# Side-chain replacements in a nanobody directed at a YCII-related protein

The target was a YCII-related domain-containing protein from the Terrabacteria group.

Target sequence: MQFDRFTITLLVLRPDAPELDEAAADALQDAHMAHLADLHEAGHLLAAGPLLGDPDRRFRGLSILNVDPERARALKEDDPAVRAGLYTIEAYPWIVPGGAMAFSPARFPRSMADARSVSSTDGREE

Starting nanobody (both chains numbered sequentially): QVQLQESGGGLVQAGGSLRLSCAASGRTFDILQMGWFRQAPGKEREFVAAVVWSDGSTYNADSVKGRFTISRDNAKNTVSLQMNSLKPEDTAVYYCAAERFYFGAGRPYQYWGQGTQVTVSS

Predicted complex (target, then binder):
């Protein structure tokens, strides 16, 4: 059996994550989205969105990348949200049966305003 | 800012039903999810249920699974909690909470209502 290999990254909320006022939070949100869009345009990031369902909301986002975990971690260390002290990064190899995954080439939105100008189902965060 | 206002609390006998409602106003355009939490006297606030704003999917705490149903009305920016088969252990102040789609204050559930009392008599 052939396998395709990806990296899953998780953004994990730090216990000491700073509180931001709305203007700072909006600016950071746009910077984070632009970072994801840059990684996608460069061909490294295949999918990203918020991770839901855990009661304490510790796991905030999940991304799928086509680089190894060490490189995925290095790329994610440049995420403005990580640099602002909100999150730590976990990275894991993820393998699937060959050909089981297909990823859309559609561009990622670069800001909340960009996301609103398209379908409301776009613009989800990691 | 998002403002949240709960309604529908009250006194009910065990086995009864109650429906809570929460209206959101203000800056509501990027809400990711809304939910309900509760706090009994002397206990920590605990998660009850949440609904994802974009697609209406829901999830509940195990303690209320099968008895409570959360639902949303996006047009009115409201969320409701239908509570059936109520038990004395459900007695608490119930809080509506909202989480912005992205970071908000760096923490989940950035906005909270003032709470509404639910009392279940045996």
């Amino acid at each position: 059996m052939q396998f395709d290999r990806f990296t899953i990254t998780l953004l994990v909320l730090r216990p000491d994550a700073p509180e931001l006022d709305e203007a700072a939070a909006d600016a950071l949100q746009d910077a984070h989205m632009a970072h994801l869009a840059d990684l996608h345009e460069a061909g490294h990031l295949l999918a990203a969105g918020p991770l839901l369902g855990d009661p304490d909301r510790r796991f905030r986002g999940l991304s799928i990348l086509n680089v190894d975990p060490e490189r995925a971690r290095a790329l994610k260390e440049d995420d403005p949200a990580v640099r602002a002290g909100l999150y730590t990064i976990e990275a894991y190899p993820w393998i699937v049966p060959g050909g089981a995954m297909a990823f859309s080439p559609a561009r990622f939105p670069r800001s909340m305003a960009d996301a609103r100008s398209v379908s409301s189902t776009d613009g989800r965060e990691e | 800012q998002v403002q949240l206002q709960e309604s529908g609390g009250g006194l009910v006998q065990a086995g009864g039903s109650l429906r809570l409602s929460c209206a959101a106003s203000g800056r509501t355009f990027d809400i990711l999810q809304m939910g309900w939490f509760r706090q009994a006297p002397g206990k920590e606030r605990e998660f009850v249920a949440a609904v994802v704003w974009s697609d209406g999917s829901t999830y509940n705490a195990d303690s209320v699974k099968g008895r409570f149903t959360i639902s949303r009305d996006n047009a009115k920016n409201t969320v409701s909690l239908q509570m059936n088969s109520l038990k004395p252990e459900d007695t608490a102040v119930y809080y509506c909470a909202a989480e912005r789609f992205y970071f908000g204050a760096g923490r989940p559930y950035q906005y909270w209502g003032q709470g509404t009392q639910v009392t279940v008599s045996s």

All structures and binding effects described here, however plausible, were computed rather than measured.

## Trial 1. Y102D+F103I+R107K

In the binder's CDR3, Y102 lay against target Q29, F103 against target Q29, H32 and Y87, and R107 formed a salt bridge with target E19. In silico, the variant's affinity improved, and it became the incumbent.

I103 kept the contacts of F103 and added a backbone hydrogen bond to target Y87, while binder G106 gained one to target R60. D102 sat near the like-charged target D26, and K107 only grazed E19. The smaller isoleucine may have seated the loop better, although its contribution was not isolated.

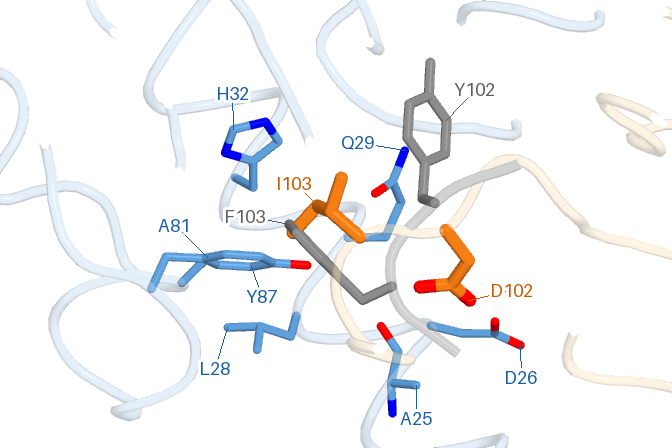
F103I and Y102D beside target D26, Q29, H32 and Y87, with old side chains gray, new ones orange and target residues blue. Each close-up shows one of several predicted models, with close polar atoms joined by dashes; the text counts only contacts that most of the models share.

## Trial 2. Y109H

Y109, in CDR3, rested on target P55. With Y109H, predicted association deteriorated sharply, and the incumbent stayed.

The variant could not be placed reliably on the target. Tyrosine stacks well against proline, so this design may have depended on that contact.

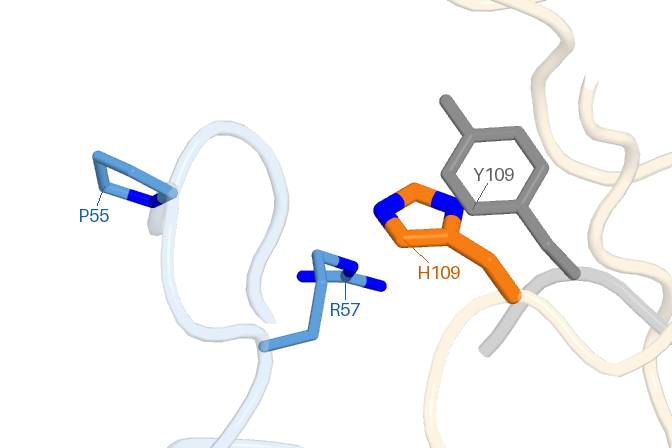
Y109H with target P55 and R57.

## Trial 3. F29L

F29, in CDR1, leaned on target R116. The predicted binding comparison was a tie, leaving the incumbent in place.

L29 made no lasting target contact, which suggested that the ring's contact with the arginine had been worth little.

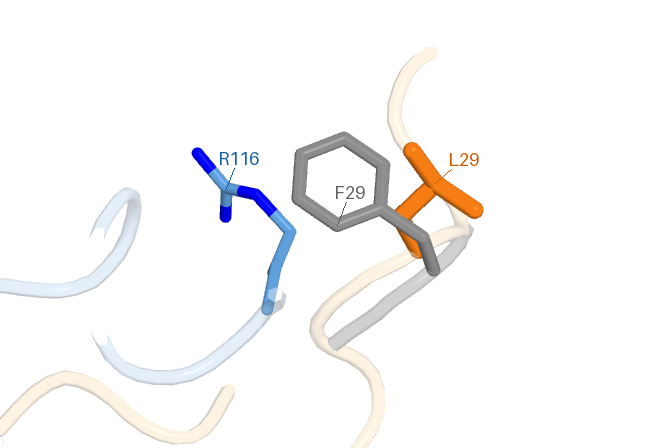
F29L with target R116.

## Trial 4. F29L+I31L+L32F

Within CDR1, F29 touched target R116, I31 had no stable partner, and L32 covered target P50 and L52. The variant's computed affinity rose, and it became the incumbent.

L31 reached target M112, whereas L29 and F32 made no steady contact. Binder F101 now met target L52, and G104 hydrogen-bonded to target Q29 through its backbone. Since F29L alone had been neutral, the gain probably involved the other replacements, perhaps through better nonpolar packing.

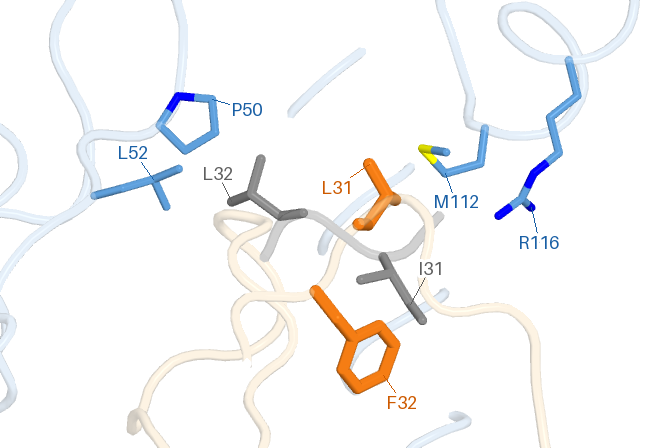
L32F and I31L with target P50, L52, M112 and R116.

## Trial 5. I103P

Binder I103 occupied a pocket formed by target L11, H32, R60 and Y87, with backbone hydrogen bonds to target Q29 and Y87. With I103P, modelled association seemed to hold, and the incumbent was retained.

Proline, which lacks an amide hydrogen, lost the bond to Q29 but still contacted L11, H32 and Y87. Its compact ring apparently filled the pocket adequately, and a regained salt bridge between binder E99 and target R60 may have compensated.

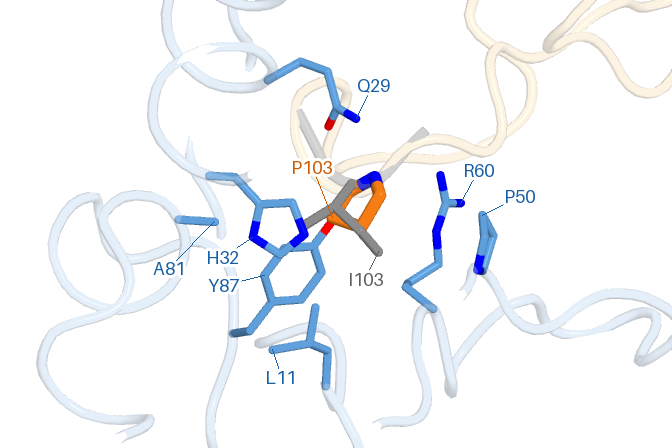
I103P among target L11, Q29, H32 and Y87.

## Trial 6. F101R+I103S+K107E

In CDR3, F101 covered target P50 and L52, I103 filled the pocket, and K107 paired with target E19. Predicted binding strongly favored the incumbent.

No credible complex emerged. Polar groups had replaced hydrophobic anchors, and an acid now stood where E19 had met a base; any of these changes could have been responsible.

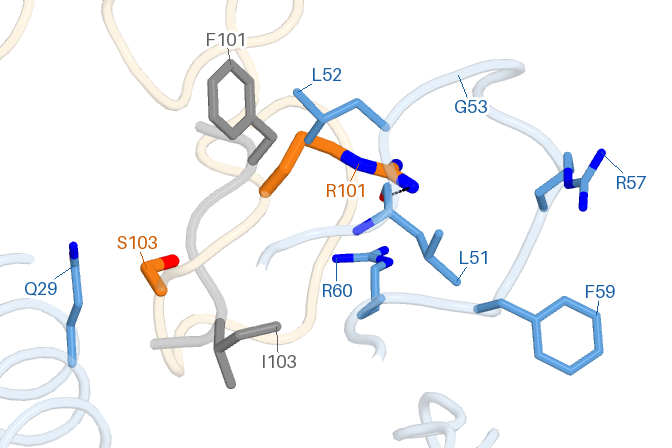
I103S and F101R with target Q29, L52, R57 and R60.

## Trial 7. G104S+Y109N+Y111L

The backbone of binder G104 bonded to target Q29, Y109 brushed target R57, and Y111 hydrogen-bonded to target E22. In silico, affinity was on par with the incumbent, which was kept.

S104 touched target L28 and hydrogen-bonded to Q29, while I103 lost its own bond there. N109 and L111 had no steady partners. Either the tyrosines contributed little in this design, or the serine offset their loss.

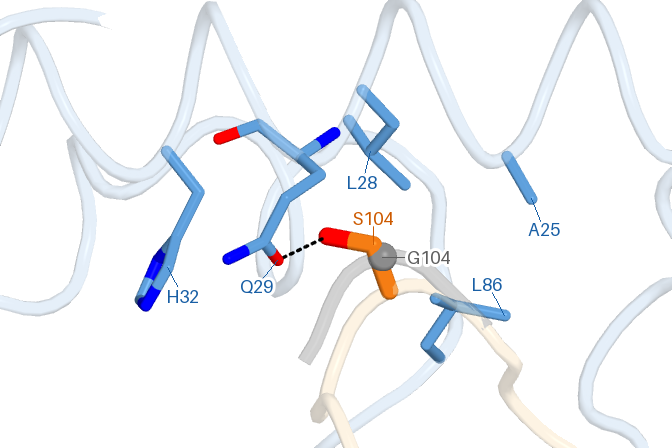
G104S beside target L28 and Q29.

## Trial 8. D30E+I103V+P108R

D30 in CDR1 scarcely reached target R116, while in CDR3 I103 filled the pocket and P108 lay against target R57. Predicted association deteriorated, so the incumbent stood.

E30 formed a salt bridge with R116. V103, however, exchanged target L11 and R60 for L28, Q29 and A81, and R108 brought positive charge close to R57. Shallower pocket filling or repulsion may have outweighed the new ion pair.

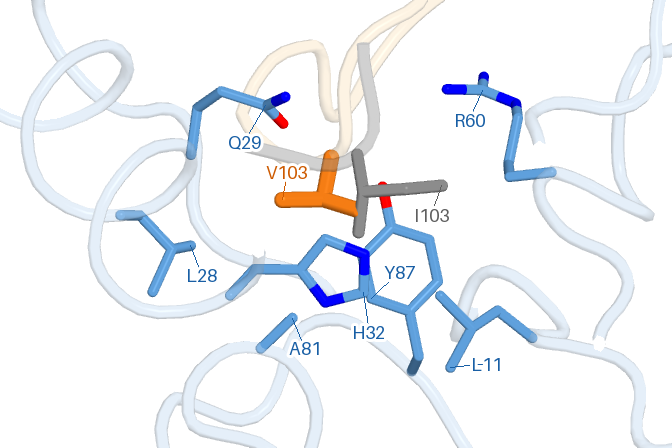
I103V among target L11, L28, H32, A81 and Y87.

## Trial 9. I103L+K107R+Y111L

Binder I103 sat in the pocket, K107 paired with target E19, and Y111 bonded to target E22. The advantage in computed binding went to the incumbent, by a wide margin.

L103 kept its backbone bonds but touched target G61 instead of L11. R107 bonded to the backbone of target A17 without a salt bridge to E19, and L111 lost E22. As Y111L had been tolerated in trial 7, the other replacements were likelier causes, though these modest shifts hardly explained so large a decline.

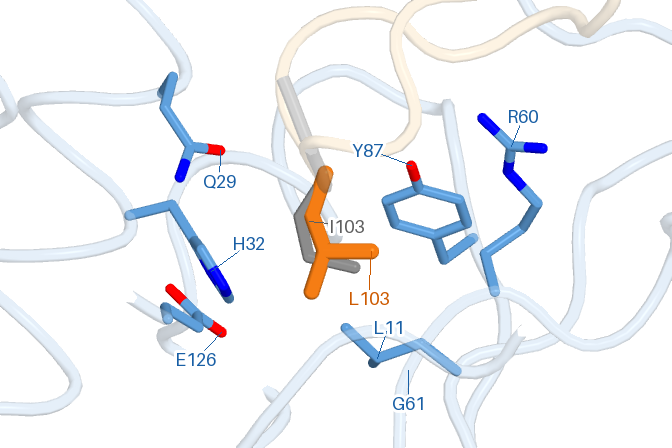
I103L among target L11, H32, R60, G61 and Y87.

## Trial 10. Y59W+F101W+G104D

Y59 in CDR2 skimmed target L52, while in CDR3 F101 covered target P50 and L52 and G104 bonded to target Q29. Modelled affinity fell far below that of the incumbent, which remained.

W59 bonded to the backbone of target G53, W101 preserved its predecessor's contacts, and D104 formed a salt bridge with target R60. Yet I103 lost target L11, R60 and the hydrogen bond to Y87, suggesting that the new interactions came at the expense of pocket burial.

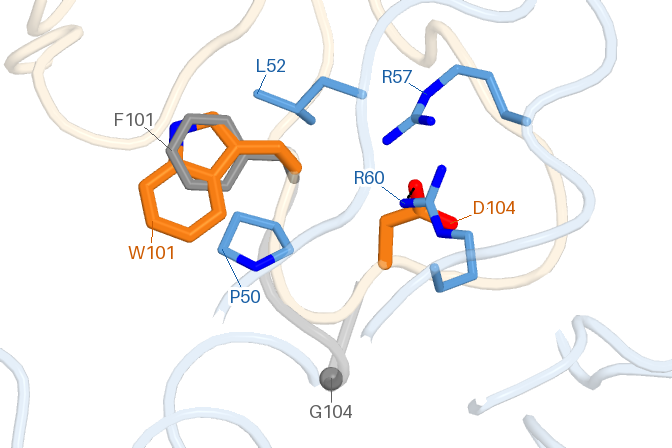
G104D and F101W with target P50, L52 and R60, the old binder superimposed on the new pose.

## Trial 11. F101N+D102S+I103F

At the CDR3 tip, F101 covered target P50 and L52, D102 touched target Q29, and I103 occupied the pocket. With these replacements, predicted association weakened greatly, and the variant was discarded.

The binder shifted on the target. N101 retained only L52, S102 hydrogen-bonded to Q29, and F103 moved to target M33 and P50. A lost hydrophobic anchor beside a bulkier pocket residue plausibly unseated the loop.

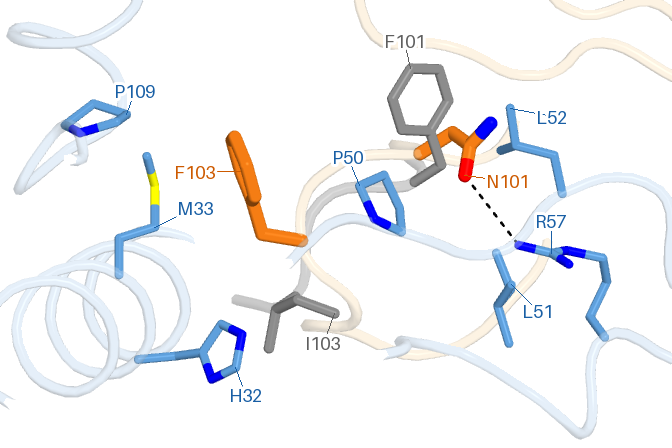
I103F and F101N with target H32, M33, P50 and L52, the old binder superimposed on the new pose.

## Trial 12. Y109H

Binder Y109, which had rested on target P55 in trial 2, now only brushed target R57. Predicted binding favored the variant, which became the incumbent.

H109 made no steady contact. Binder K107 traded its salt bridge with target E19 for packing and a backbone hydrogen bond at target A17. These contacts did not clearly explain the gain, but the reversal from trial 2 suggested that the tyrosine had become dispensable after the CDR1 changes.

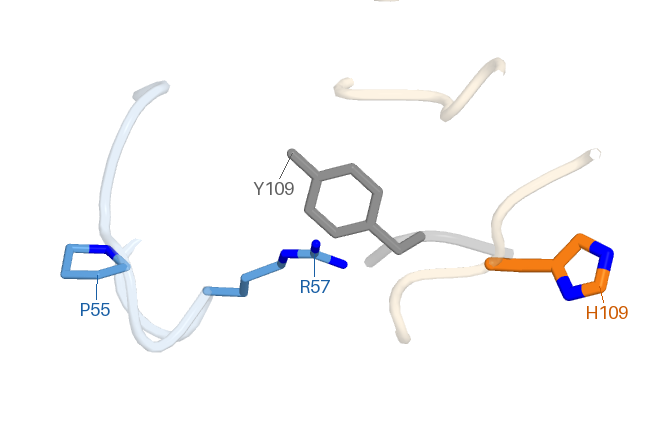
Y109H with target P55 and R57.

## Trial 13. G104W+P108Q+Q110D

In CDR3, G104 bonded to target Q29, P108 lay against target R57, and Q110 grazed the same arginine. In silico, affinity declined steeply, and the incumbent was kept.

The binding geometry was too uncertain to interpret. Tryptophan may have been too large beside the Q29 helix, or removing proline may have loosened the loop.

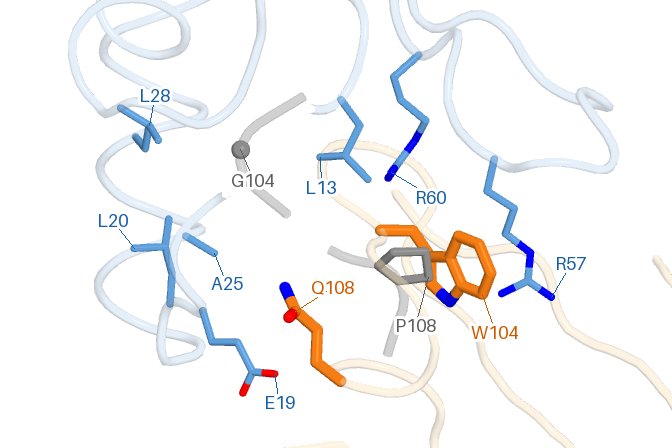
G104W and P108Q with target E19, A25, L28 and R57, the variant superimposed on the earlier design's pose.

## Trial 14. S54N+F101L+I103L

S54 in CDR2 had no stable partner, while binder F101 covered target P50 and L52 and I103 filled the pocket. Modelled association worsened, leaving the incumbent unchanged.

N54 remained unengaged, and L101 kept only L52. L103 preserved the pocket contacts and added target P50 and G61. The smaller residue at 101 may have been costly, although leucine at 103 had also accompanied a decline in trial 9.

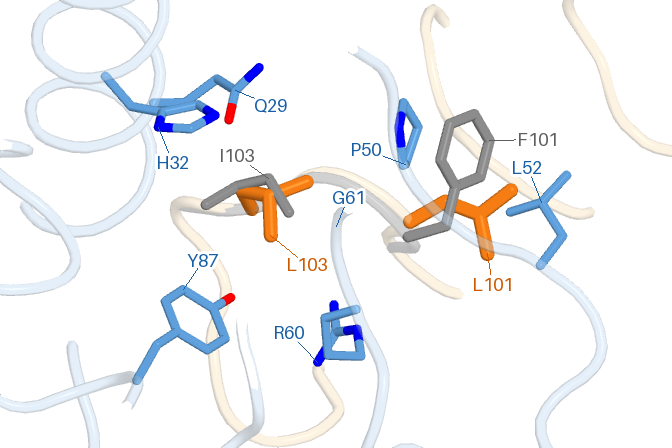
I103L and F101L with target H32, P50, L52 and Y87.

## Trial 15. L31I+A105G+P108Q

L31 in CDR1 touched target M112, while in CDR3 A105 skimmed target A25 and P108 lay against target R57. The incumbent held a large advantage in predicted binding.

I31 kept M112, G105 bonded to target R60, and Q108 turned toward target E19 and L20. Binder G104 and G106 lost their backbone bonds to target Q29 and R60, respectively. Adding glycine while removing proline probably let the loop rearrange.

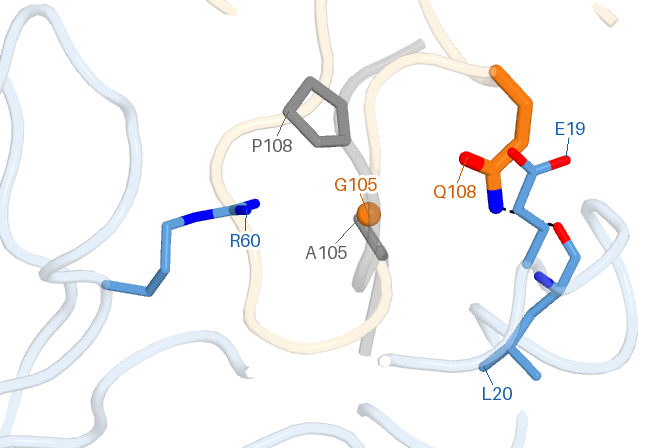
P108Q and A105G with target E19, L20 and R60, the old binder superimposed on the new pose.

## Trial 16. L31F+F101Y+G104S

Binder L31 touched target M112, F101 covered target P50 and L52, and G104 bonded to target Q29. Computed affinity declined relative to the incumbent, which stayed.

F31 and Y101 preserved those contacts, and F31 also reached target E125. S104 engaged Q29 while I103 lost its bond there, as in the neutral trial 7. The larger aromatics were therefore likelier causes, though their contacts revealed no clear defect.

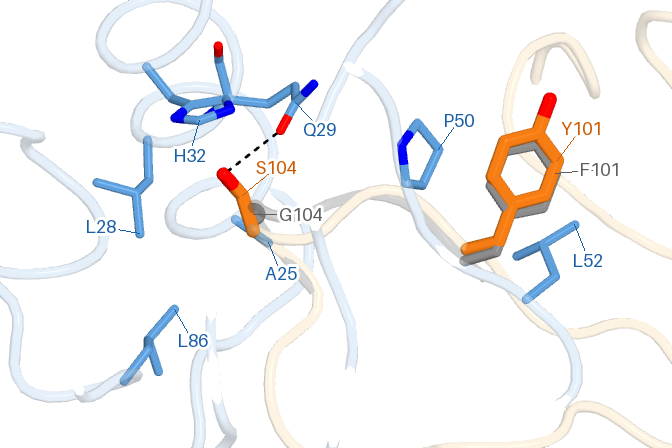
G104S and F101Y with target L28, Q29, P50 and L52.

## Trial 17. I103W+G104T+P108K

Binder I103 filled the pocket, G104 bonded to target Q29, and P108 lay against target R57. Predicted association deteriorated severely, and the incumbent stood.

No dependable arrangement was found. Crowding around the pocket and a lysine near R57 were both plausible causes.

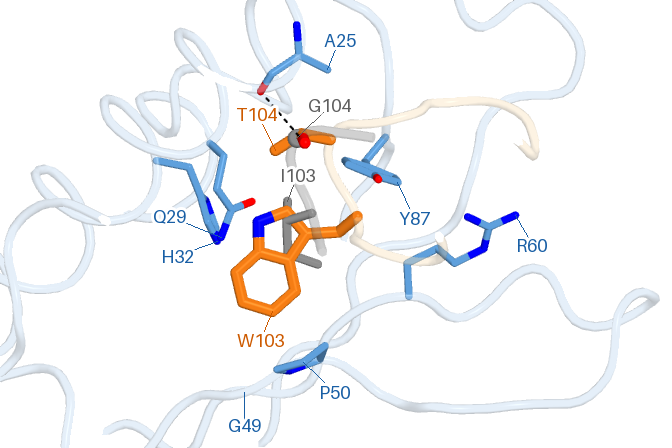
I103W and G104T with target Q29, H32, R60 and Y87.

## Trial 18. L31I+E99D+I103F

Binder L31 touched target M112, E99 in CDR3 formed a salt bridge with target R57, and I103 occupied the pocket. The predicted binding comparison went heavily to the incumbent.

I31 and D99 kept their partners. F103 spread to target G49, P50 and G61 but lost the backbone bond to Q29, and binder K107 lost its bond to target A17. The ring may have strained the loop, although this was not isolated.

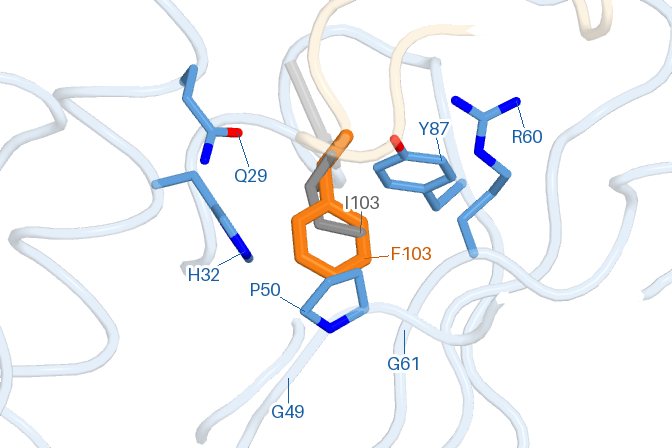
I103F among target Q29, H32, P50, R60 and Y87.

## The final design and the target's preferences

The best design came from trial 12 and carried F29L+I31L+L32F+Y102D+F103I+R107K+Y109H. Its interface was modelled with confidence, and its predicted binding far exceeded that of the starting nanobody.

Final sequence: QVQLQESGGGLVQAGGSLRLSCAASGRTLDLFQMGWFRQAPGKEREFVAAVVWSDGSTYNADSVKGRFTISRDNAKNTVSLQMNSLKPEDTAVYYCAAERFDIGAGKPHQYWGQGTQVTVSS

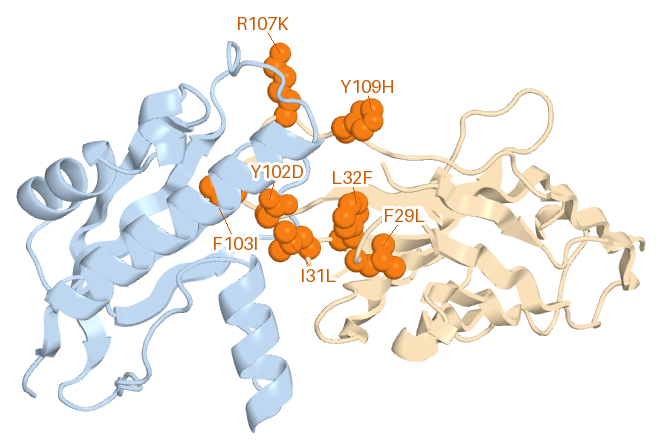
The final complex, with the target pale blue, the binder pale orange and side chains differing from the start as orange spheres.

The predictions favored an interface carried by CDR3, although most replacements were tested only in combination. Binder position 103 suited a compact nonpolar residue, isoleucine or proline, in the pocket of target L11, H32 and Y87. Phenylalanine at 101 covered target P50 and L52, and leucine at 31 met target M112. Small residues at 104 to 106 and proline at 108 appeared to preserve the loop's backbone bonds to target Q29 and R60.

Around this core, the favored design matched the target's charges: binder R27 and R100 faced the acidic E22/D26 helix, E99 faced target R57, D30 faced target R116, and K107 lay beside target E19. The preference at 109 depended on the rest of the binder.

The predictions disfavored combinations that put bulky or polar residues at 103, large or acidic ones at 104, or substitutes for F101 or P108. Additional salt bridges did not rescue variants in which the CDR3 tip had lost its seat in the pocket.